Reshaping a helical minibinder against UPF0311 protein CMM10_06400

The starting design is a 94-residue helical minibinder that lays three helices against its target, the bacterial UPF0311 protein CMM10_06400. All structures and binding effects here come from calculation, not experiment.

Target sequence: MIELELFFKASLGFGSVVDLGETPAGRRQIMTTDGGQIDSPRLTGVIHSGGADWQIQRQDGTSVLDVRFTIETTSGDLIYVQNAGFRYGSPEVMERIAKGEEVDPESYYFRTVPKFETASPTYDWVNRTIFVAKGIRWPNSAELVVYEVK

Starting binder sequence: NEELRRRVDEALRAVEALEAADYADPDYADNLQRLNREAVDIFVAIRAAGVDTEEPRRLLRQVLEILRRLSPLKREFGRTPDGREAARRRLARN

In silico complex, binder last:
């Protein structure tokens, strides 16, 4: 049996959105992040500003997510994150999210597979571990709950 | 060291001001976003300057507390008509 153990919870603020419109890859939307915080027993620190989500809105109604950012811990560890996955719900739900409206987190699917990369001795183990995460989209922010796959 | 203390003190007053402010204030969204960025930047600056003594460690804890206090403001503001309008403007800008 594969087991999950909580790694950390994070909050992220949103910055700007650049909408490229329809490209051969789908509708490309780049949403910058204003940084955030992590306050969890296994990891406490900040998410640096300057990250972004390189989203594709697919014709089947799926948001394909590709978020990249840096974590800096209270001890000064630097961890690179690439968090890819999907957000999907009914057309009505997805339209409300796109308009910046608050939507019940249980009315849509938001799951990702974050990858971590670090030179930190303390967090070296993340370089060879699989993780999964649940996301929650709010009008002005996002929350991420990251689990270690044991 | 003295400059980082001033930035933390100013950020602390700013989060207190946002806690007391009316969400209908046309600058609320920008002020919240700006403070969130500044708090993260202060954290990074404190780490870069070093946390070998109690004073920078105390400043780091204060910045983390500022960030903790910002979290519910982002959620609460986002649930108001003004917060939803700010999010719509951000999403529609491009």
């Amino acid at each position: 049996m594969i087991e999950l153990e909580l790694f950390f919870k994070a909050s992220l603020g949103f910055g700007s959105v650049v909408d490229l419109g329809e490209t051969p890859a789908g509708r490309r939307q780049i949403m910058t992040t204003d940084g955030g915080q992590i306050d969890s027993p296994r990891l406490t620190g900040v998410i640096h500003s300057g990250g972004a989500d390189w989203q594709i809105q697919r014709q089947d109604g799926t948001s394909v997510l590709d978020v990249r950012f840096t974590i800096e811990t209270t001890s000064g560890d630097l961890i690179y994150v690439q968090n890819a996955g999907f957000r999907y719900g009914s057309p009505e739900v997805m339209e409300r999210i796109a308009k910046g409206e608050e939507v019940d987190p249980e009315s849509y699917y938001f799951r990702t597979v974050p990858k971590f990369e670090t030179a930190s001795p303390t967090y070296d183990w993340v370089n060879r571990t699989i993780f999964v995460a649940k996301g929650i989209r709010w009008p002005n922010s996002a929350e991420l709950v990251v689990y270690e796959v044991k | 060291n003295e400059e980082l203390r001033r930035r933390v003190d100013e950020a602390l007053r700013a989060v207190e001001a946002l806690e007391a402010a009316d969400y209908a204030d046309p600058d609320y969204a920008d002020n919240l976003q700006r403070l969130n960025r500044e708090a993260v930047d202060i954290f990074v600056a404190i780490r870069a300057a070093g946390v070998d003594t109690e004073e920078p460690r105390r400043l780091l804890r204060q910045v983390l507390e500022i960030l903790r206090r910002l979290s519910p403001l982002k959620r609460e503001f986002g649930r108001t008509p003004d917060g939803r309008e700010a999010a719509r403007r951000r999403l529609a800008r491009n």

Binder helix 2 runs across the target's strands, with Gln33, Asn36 and Arg37 at target Asp34, and Phe43 and Arg47 near the target's Thr74 turn. Helix 3 offers Arg75 and Arg79 to target Glu143 and Glu102. Helix 4 lies beside target Ala98 and Lys99 and extends Arg90 toward target Phe14 and Asn140. Each round changes binder residues in the best design so far and is judged against it.

1. With Gln33→Leu and Gly78→Ile, predicted affinity falls. In helix 2, Gln33 hydrogen-bonds to target Asp34 and the backbone of target Phe14, whereas leucine only grazes them. Ile78 in helix 3 adds packing on target Pro139 and Asn140, but binder Gly83 loses its backbone bond to the latter. The new packing may not repay the lost polar contacts. Neither change is kept.

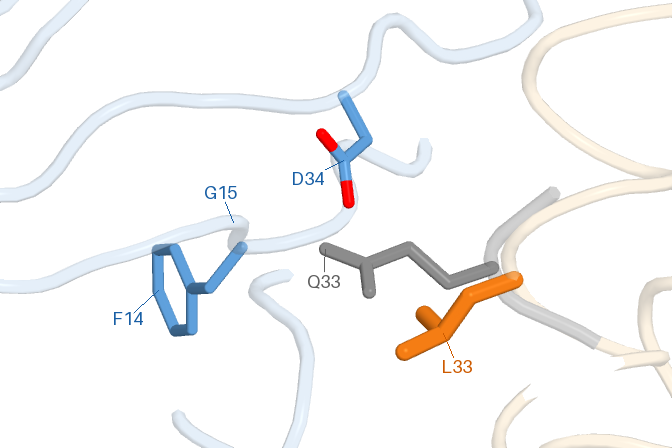
Gln33→Leu near target Phe14 and Asp34, with the old side chain gray, the new one orange and target residues blue. These views use one predicted model apiece and draw its polar contacts as dashes; the discussion ignores those that don't recur across predictions.

2. Gln33→Ser, Leu91→Asn and Arg93→Tyr improve predicted binding. Serine, unlike leucine, retains the hydrogen bond to target Asp34. In helix 4, Asn91 replaces packing on target Ala98 with a hydrogen bond to its backbone, while Tyr93 in the tail brushes target Asp19 and Arg27. Small polar groups seem to suit positions 33 and 91, though the gain cannot be apportioned. All three changes carry forward.

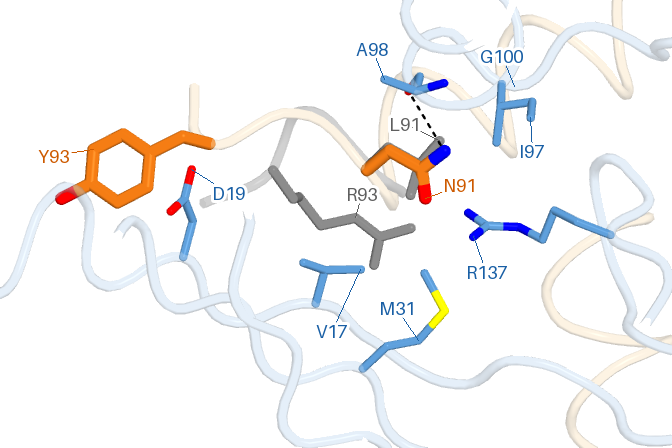
Leu91→Asn and Arg93→Tyr, with target Asp19, Ala98 and Arg137.

3. The calculation disfavors Arg90→Lys with Asn91→Ser. Arg90 lies along target Phe14 to Val17 and hydrogen-bonds to target Asn140 and the Pro139 backbone. Lysine keeps the charge but makes only a bond to the target's Phe14 backbone, and the shorter Ser91 barely reaches target Ala98. Arginine's broad guanidinium group probably offers more here than charge alone. Both changes are dropped.

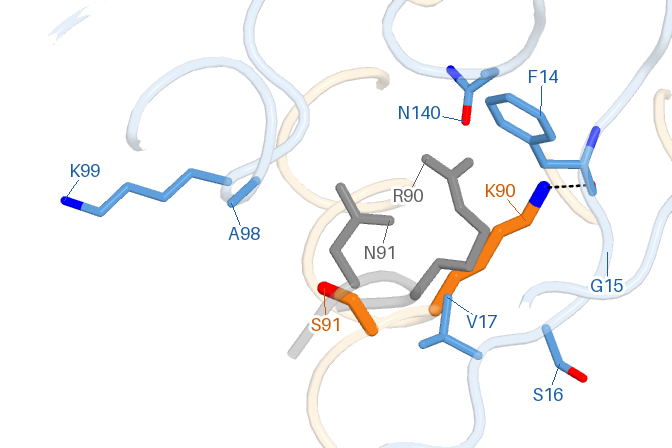
Arg90→Lys and Asn91→Ser beside target Phe14 to Val17, Ala98 and Asn140.

4. Predicted binding is reduced by Phe43→Tyr, Arg47→His and Lys74→Leu. Phe43 packs on target Gly45, Val46 and Glu72 to Thr74. Tyrosine trades some of that packing for hydrogen bonds to the backbone of target Thr73 and Thr74. His47 retains arginine's packing but loses the bond to the target's Ser75 backbone, and Leu74 in helix 3 rests on target Ser141 as lysine does. The loss plausibly arises at the target's turn, and the set is discarded.

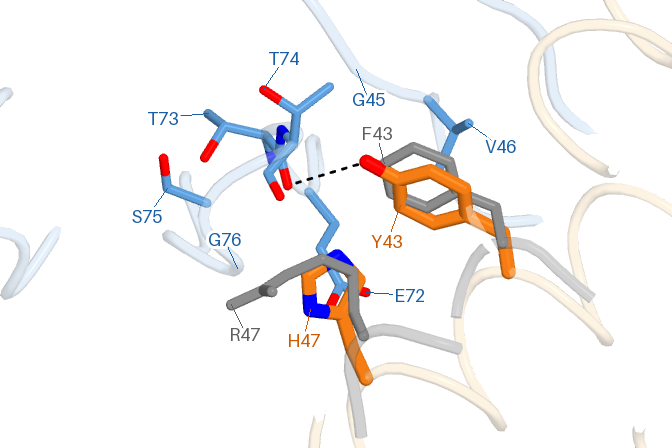
Arg47→His and Phe43→Tyr against target Val46 and Glu72 to Gly76.

5. After Arg75→Asn, Arg79→Gly and Tyr93→Phe, predicted affinity falls sharply. In the best design so far, both arginines form salt bridges with target Glu102, and Arg75 also packs on target Trp138. Asn75 hardly reaches the surface and Gly79 has no lasting contact, while Phe93 touches as lightly as tyrosine. Removing the long, positive side chains that face this acidic patch is the likeliest cause. None is retained.

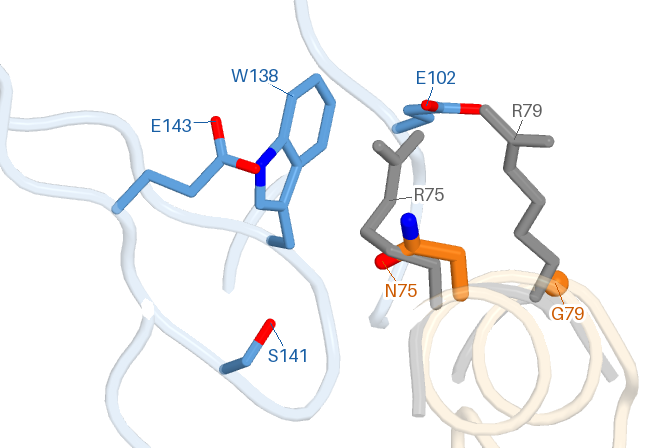
Arg75→Asn and Arg79→Gly opposite target Glu102, Trp138 and Glu143.

6. Arg37→Tyr, Arg75→Met and Arg90→Leu are disfavored by the calculation. Each keeps some packing: Tyr37 on target Asp34, Met75 on target Trp138, and Leu90 on target Phe14, Ser16 and Val17. Gone are the salt bridges from these positions to target Asp34 and Glu102, and the hydrogen bonds to target Pro139 and Asn140. Bulk apparently cannot replace those polar contacts, and all three arginines stay.

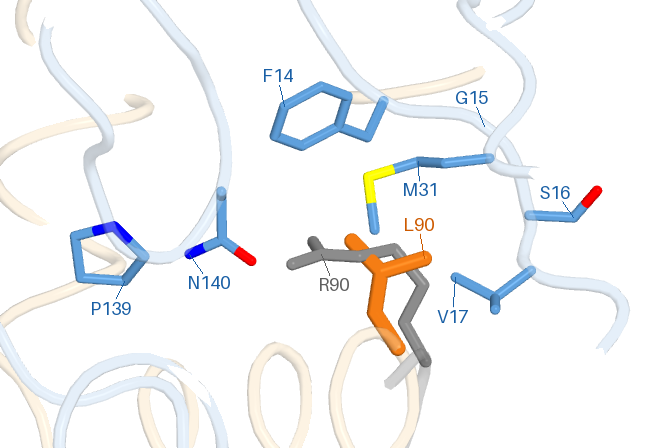
Arg90→Leu among target Phe14, Ser16, Val17, Pro139 and Asn140.

7. Asp41→Leu, Phe43→Tyr and Arg88→Tyr greatly reduce predicted binding. Leu41 in helix 2 gives up a faint contact with target Ser49, and Tyr88 in helix 4 packs on target Lys99 just as arginine does. Tyr43 again exchanges packing for backbone hydrogen bonds, and binder Arg47 and Leu60 stop packing on target Thr74. The hydroxyl may unsettle this corner, but the contacts do not fully explain so large a loss. The changes are set aside.

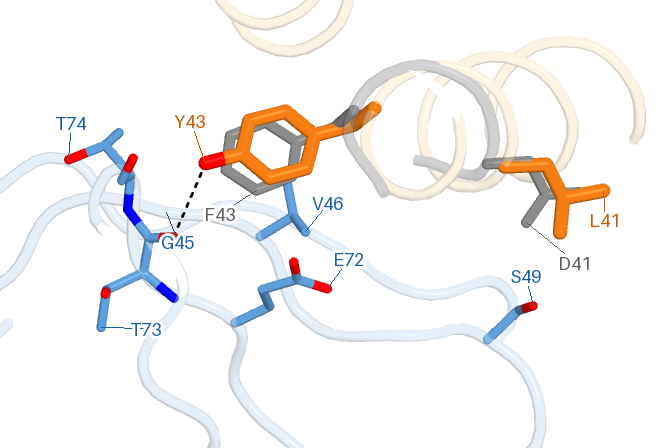
Phe43→Tyr and Asp41→Leu near target Val46, Ser49 and Glu72 to Thr74.

8. With Ala21→Gly, Asn36→Leu and Arg68→Ser, predicted affinity rises. Loop position 21 has no steady target contact either way. In helix 2, Leu36 packs on target Asp34 and Gly35, whose backbone asparagine hydrogen-bonds to. Glycine leaves a flat surface that a nonpolar side chain can cover, which may explain the gain. Ser68 in helix 3 forfeits a salt bridge to target Asp39 but keeps its backbone bond to target Gln37. The three are adopted together.

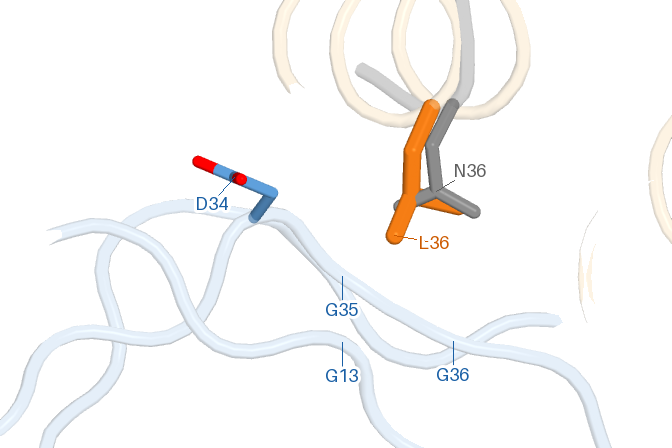
Asn36→Leu over target Gly13, Asp34, Gly35 and Gly36.

9. Predicted affinity falls steeply with Arg37→Tyr, Asp41→Pro and Arg90→Tyr. Tyr37 cannot form the salt bridge to target Asp34. Tyr90 packs on target Gly15 and Ser16 but lacks arginine's bonds to target Pro139 and Asn140. Pro41 has no steady contact, yet proline within a helix removes a backbone hydrogen bond and could distort helix 2. Any of these may contribute, and none goes forward.

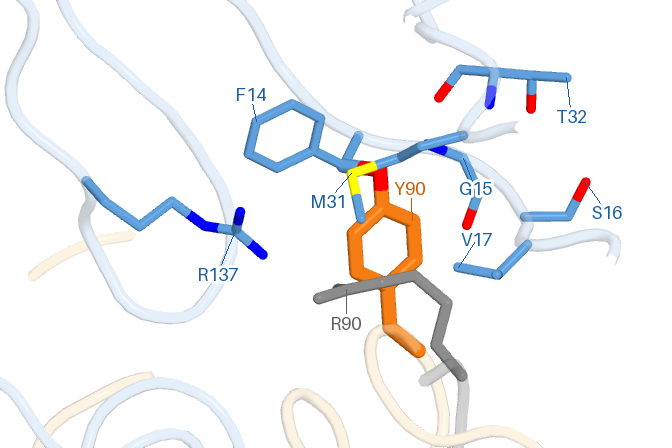
Arg90→Tyr alongside target Phe14 to Val17 and Arg137.

10. The calculation strongly disfavors Val40→Thr, Phe43→His and Arg75→Val. The binder shifts on the target. Thr40 loses valine's packing on target His48, and His43 leaves the phenylalanine's seat to touch that histidine and hydrogen-bond to target Glu72. Val75 meets target Ser141 instead of Trp138, and binder Ser33 and Arg37 lose contacts with target Asp34. Nonpolar side chains at 40 and 43 may help hold helix 2 in register. The set is dropped.

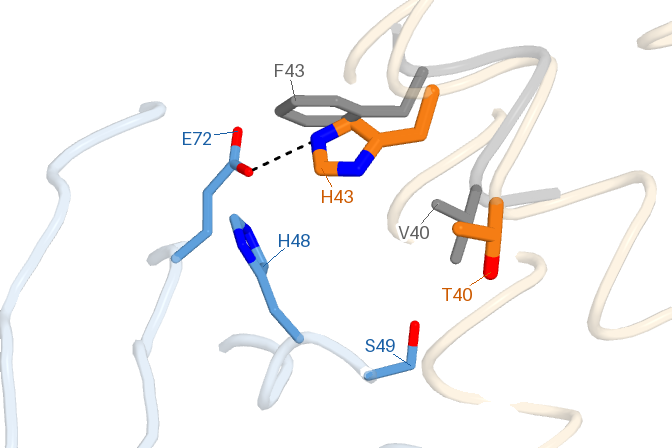
Phe43→His and Val40→Thr near target His48, Ser49 and Glu72, with the old binder laid onto the new pose.

11. Val44→Ile and Lys74→Gln are favored by the calculation. Ile44 in helix 2 packs on target His48, as valine does, with an extra carbon. Gln74 only skims target Gly13 and Asn140, where lysine packs. Elsewhere, binder Arg84 gains packing on target Glu101, and Tyr93 on target Ala98. A fuller fit against the histidine is possible, but the contacts give no clear explanation. Both changes are kept.

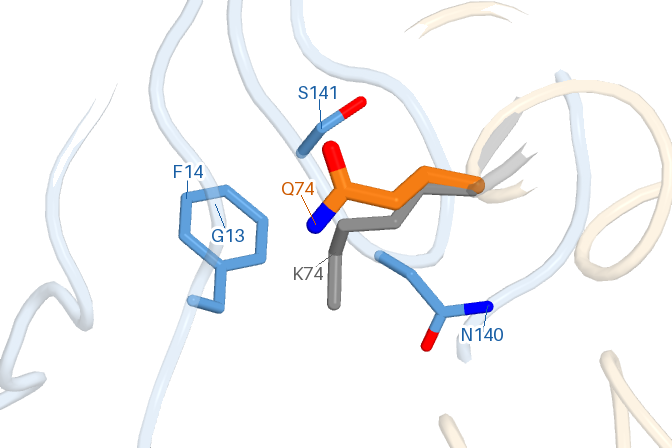
Lys74→Gln near target Gly13, Asn140 and Ser141.

12. Val51→Ile, Pro72→Asp and Arg84→Asn bring a large fall in predicted affinity. The variant cannot be placed reliably on the target, so its contacts are unknown. Of the original residues, neither Val51 in a loop nor Pro72 in helix 3 touches the target steadily, but Arg84 in helix 4 forms a salt bridge with target Glu101. Neutral asparagine cannot replace that, although effects on the binder's fold are also possible. Nothing is retained.

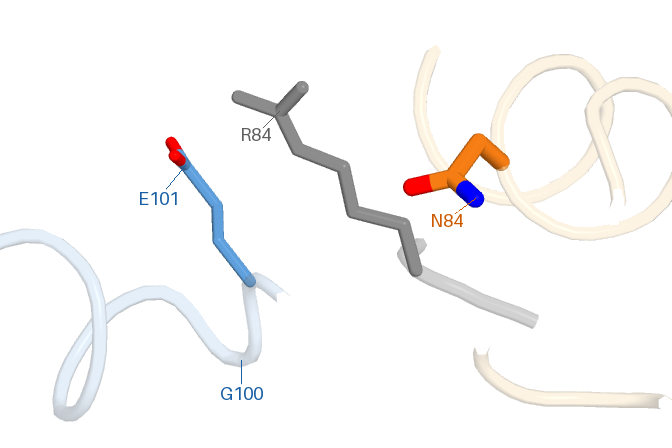
Arg84→Asn near target Gly100 and Glu101, with the variant laid onto the earlier design's pose.

13. With Arg79→Lys and Arg84→Asn, predicted binding is much reduced. Again the calculation finds no trustworthy placement. The two arginines pair with neighboring target glutamates, Glu102 and Glu101 respectively, so both changes affect the same acidic loop. Lysine preserves one charge, but may lack arginine's reach and hydrogen-bonding geometry. The pair is discarded.

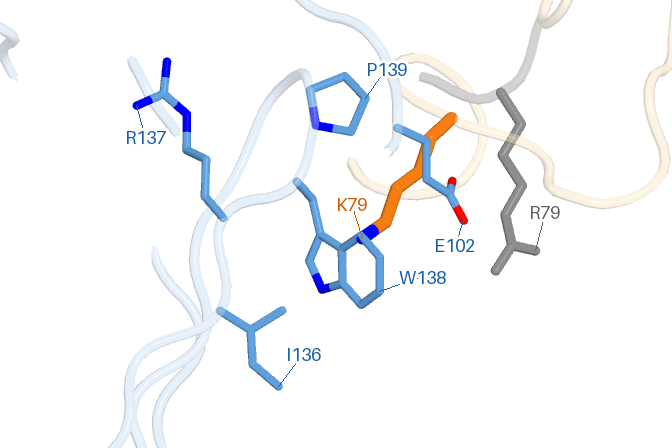
Arg79→Lys near target Glu102 and Trp138, with the variant laid onto the earlier design's pose.

14. Ala39→Val, Arg79→Lys and Arg84→Asn are heavily disfavored by the calculation. The binder sits in a shifted position, where neither Lys79 nor Asn84 holds a target contact. Position 39 in helix 2 has none before or after. Binder Ala87 loses its packing on target Gly100 and Pro139, and Arg90 on target Phe14, suggesting that the two salt bridges help seat helix 4. These changes are dropped too.

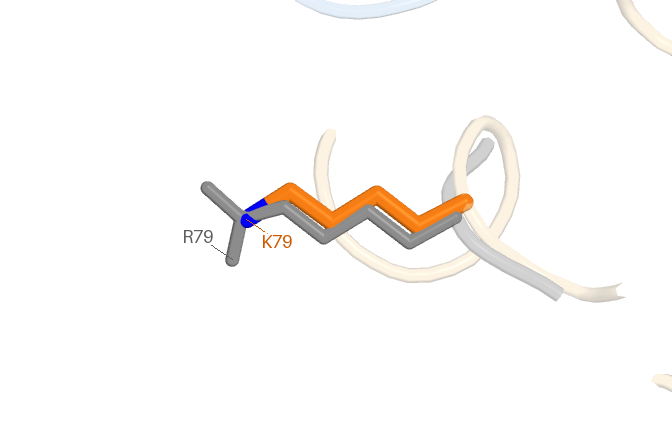
Arg79→Lys, with the old binder laid onto the new pose and no target residue close enough to be drawn.

15. Predicted affinity falls markedly with Arg79→Lys, Arg84→Asn and Ala92→Gly. No dependable binding position emerges. Ala92 in the tail has no steady target contact, so suspicion rests on the arginines facing target Glu101 and Glu102. Every variant with Asn84 fares much worse, but that change is never tested alone. None of the three is kept.

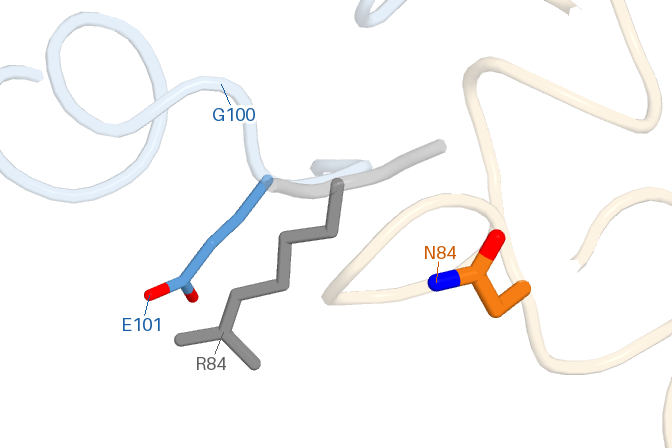
Arg84→Asn beside target Gly100 and Glu101, with the variant laid onto the earlier design's pose.

The best design overall comes from round 11, and carries Ala21→Gly, Gln33→Ser, Asn36→Leu, Val44→Ile, Arg68→Ser, Lys74→Gln, Leu91→Asn and Arg93→Tyr. Its predicted binding is far better than the starting design's, and its interface is modelled with confidence.

Final binder sequence: NEELRRRVDEALRAVEALEAGDYADPDYADNLSRLLREAVDIFIAIRAAGVDTEEPRRLLRQVLEILSRLSPLQREFGRTPDGREAARRRNAYN

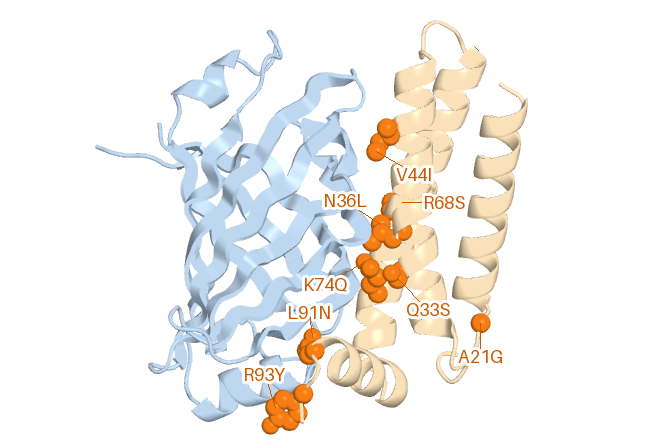
The whole final complex, with the target pale blue, the binder pale orange and side chains that differ from the start as orange spheres.

Since the changes come in groups, preferences at single positions are inferences. Along binder helix 2, the predictions favor a hydrogen-bonding residue at 33 and arginine at 37 for target Asp34, with leucine at 36 over the target's glycines. They favor nonpolar side chains at 40 and 44 against target His48, and Phe43 and Arg47 at the target's Thr74 turn.

On helices 3 and 4, the predictions favor arginines at binder positions 75, 79 and 84 for target Glu143, Glu102 and Glu101. They also favor Arg90 bridging the target's Phe14 strand and Asn140 loop, despite the like charge of target Arg137 nearby, and Asn91 bonding to the target's Ala98 backbone. What they suggest avoiding is a polar ring at 43, proline within helix 2, neutral replacements for those arginines, and the assumption that lysine can stand in at 79 or 90.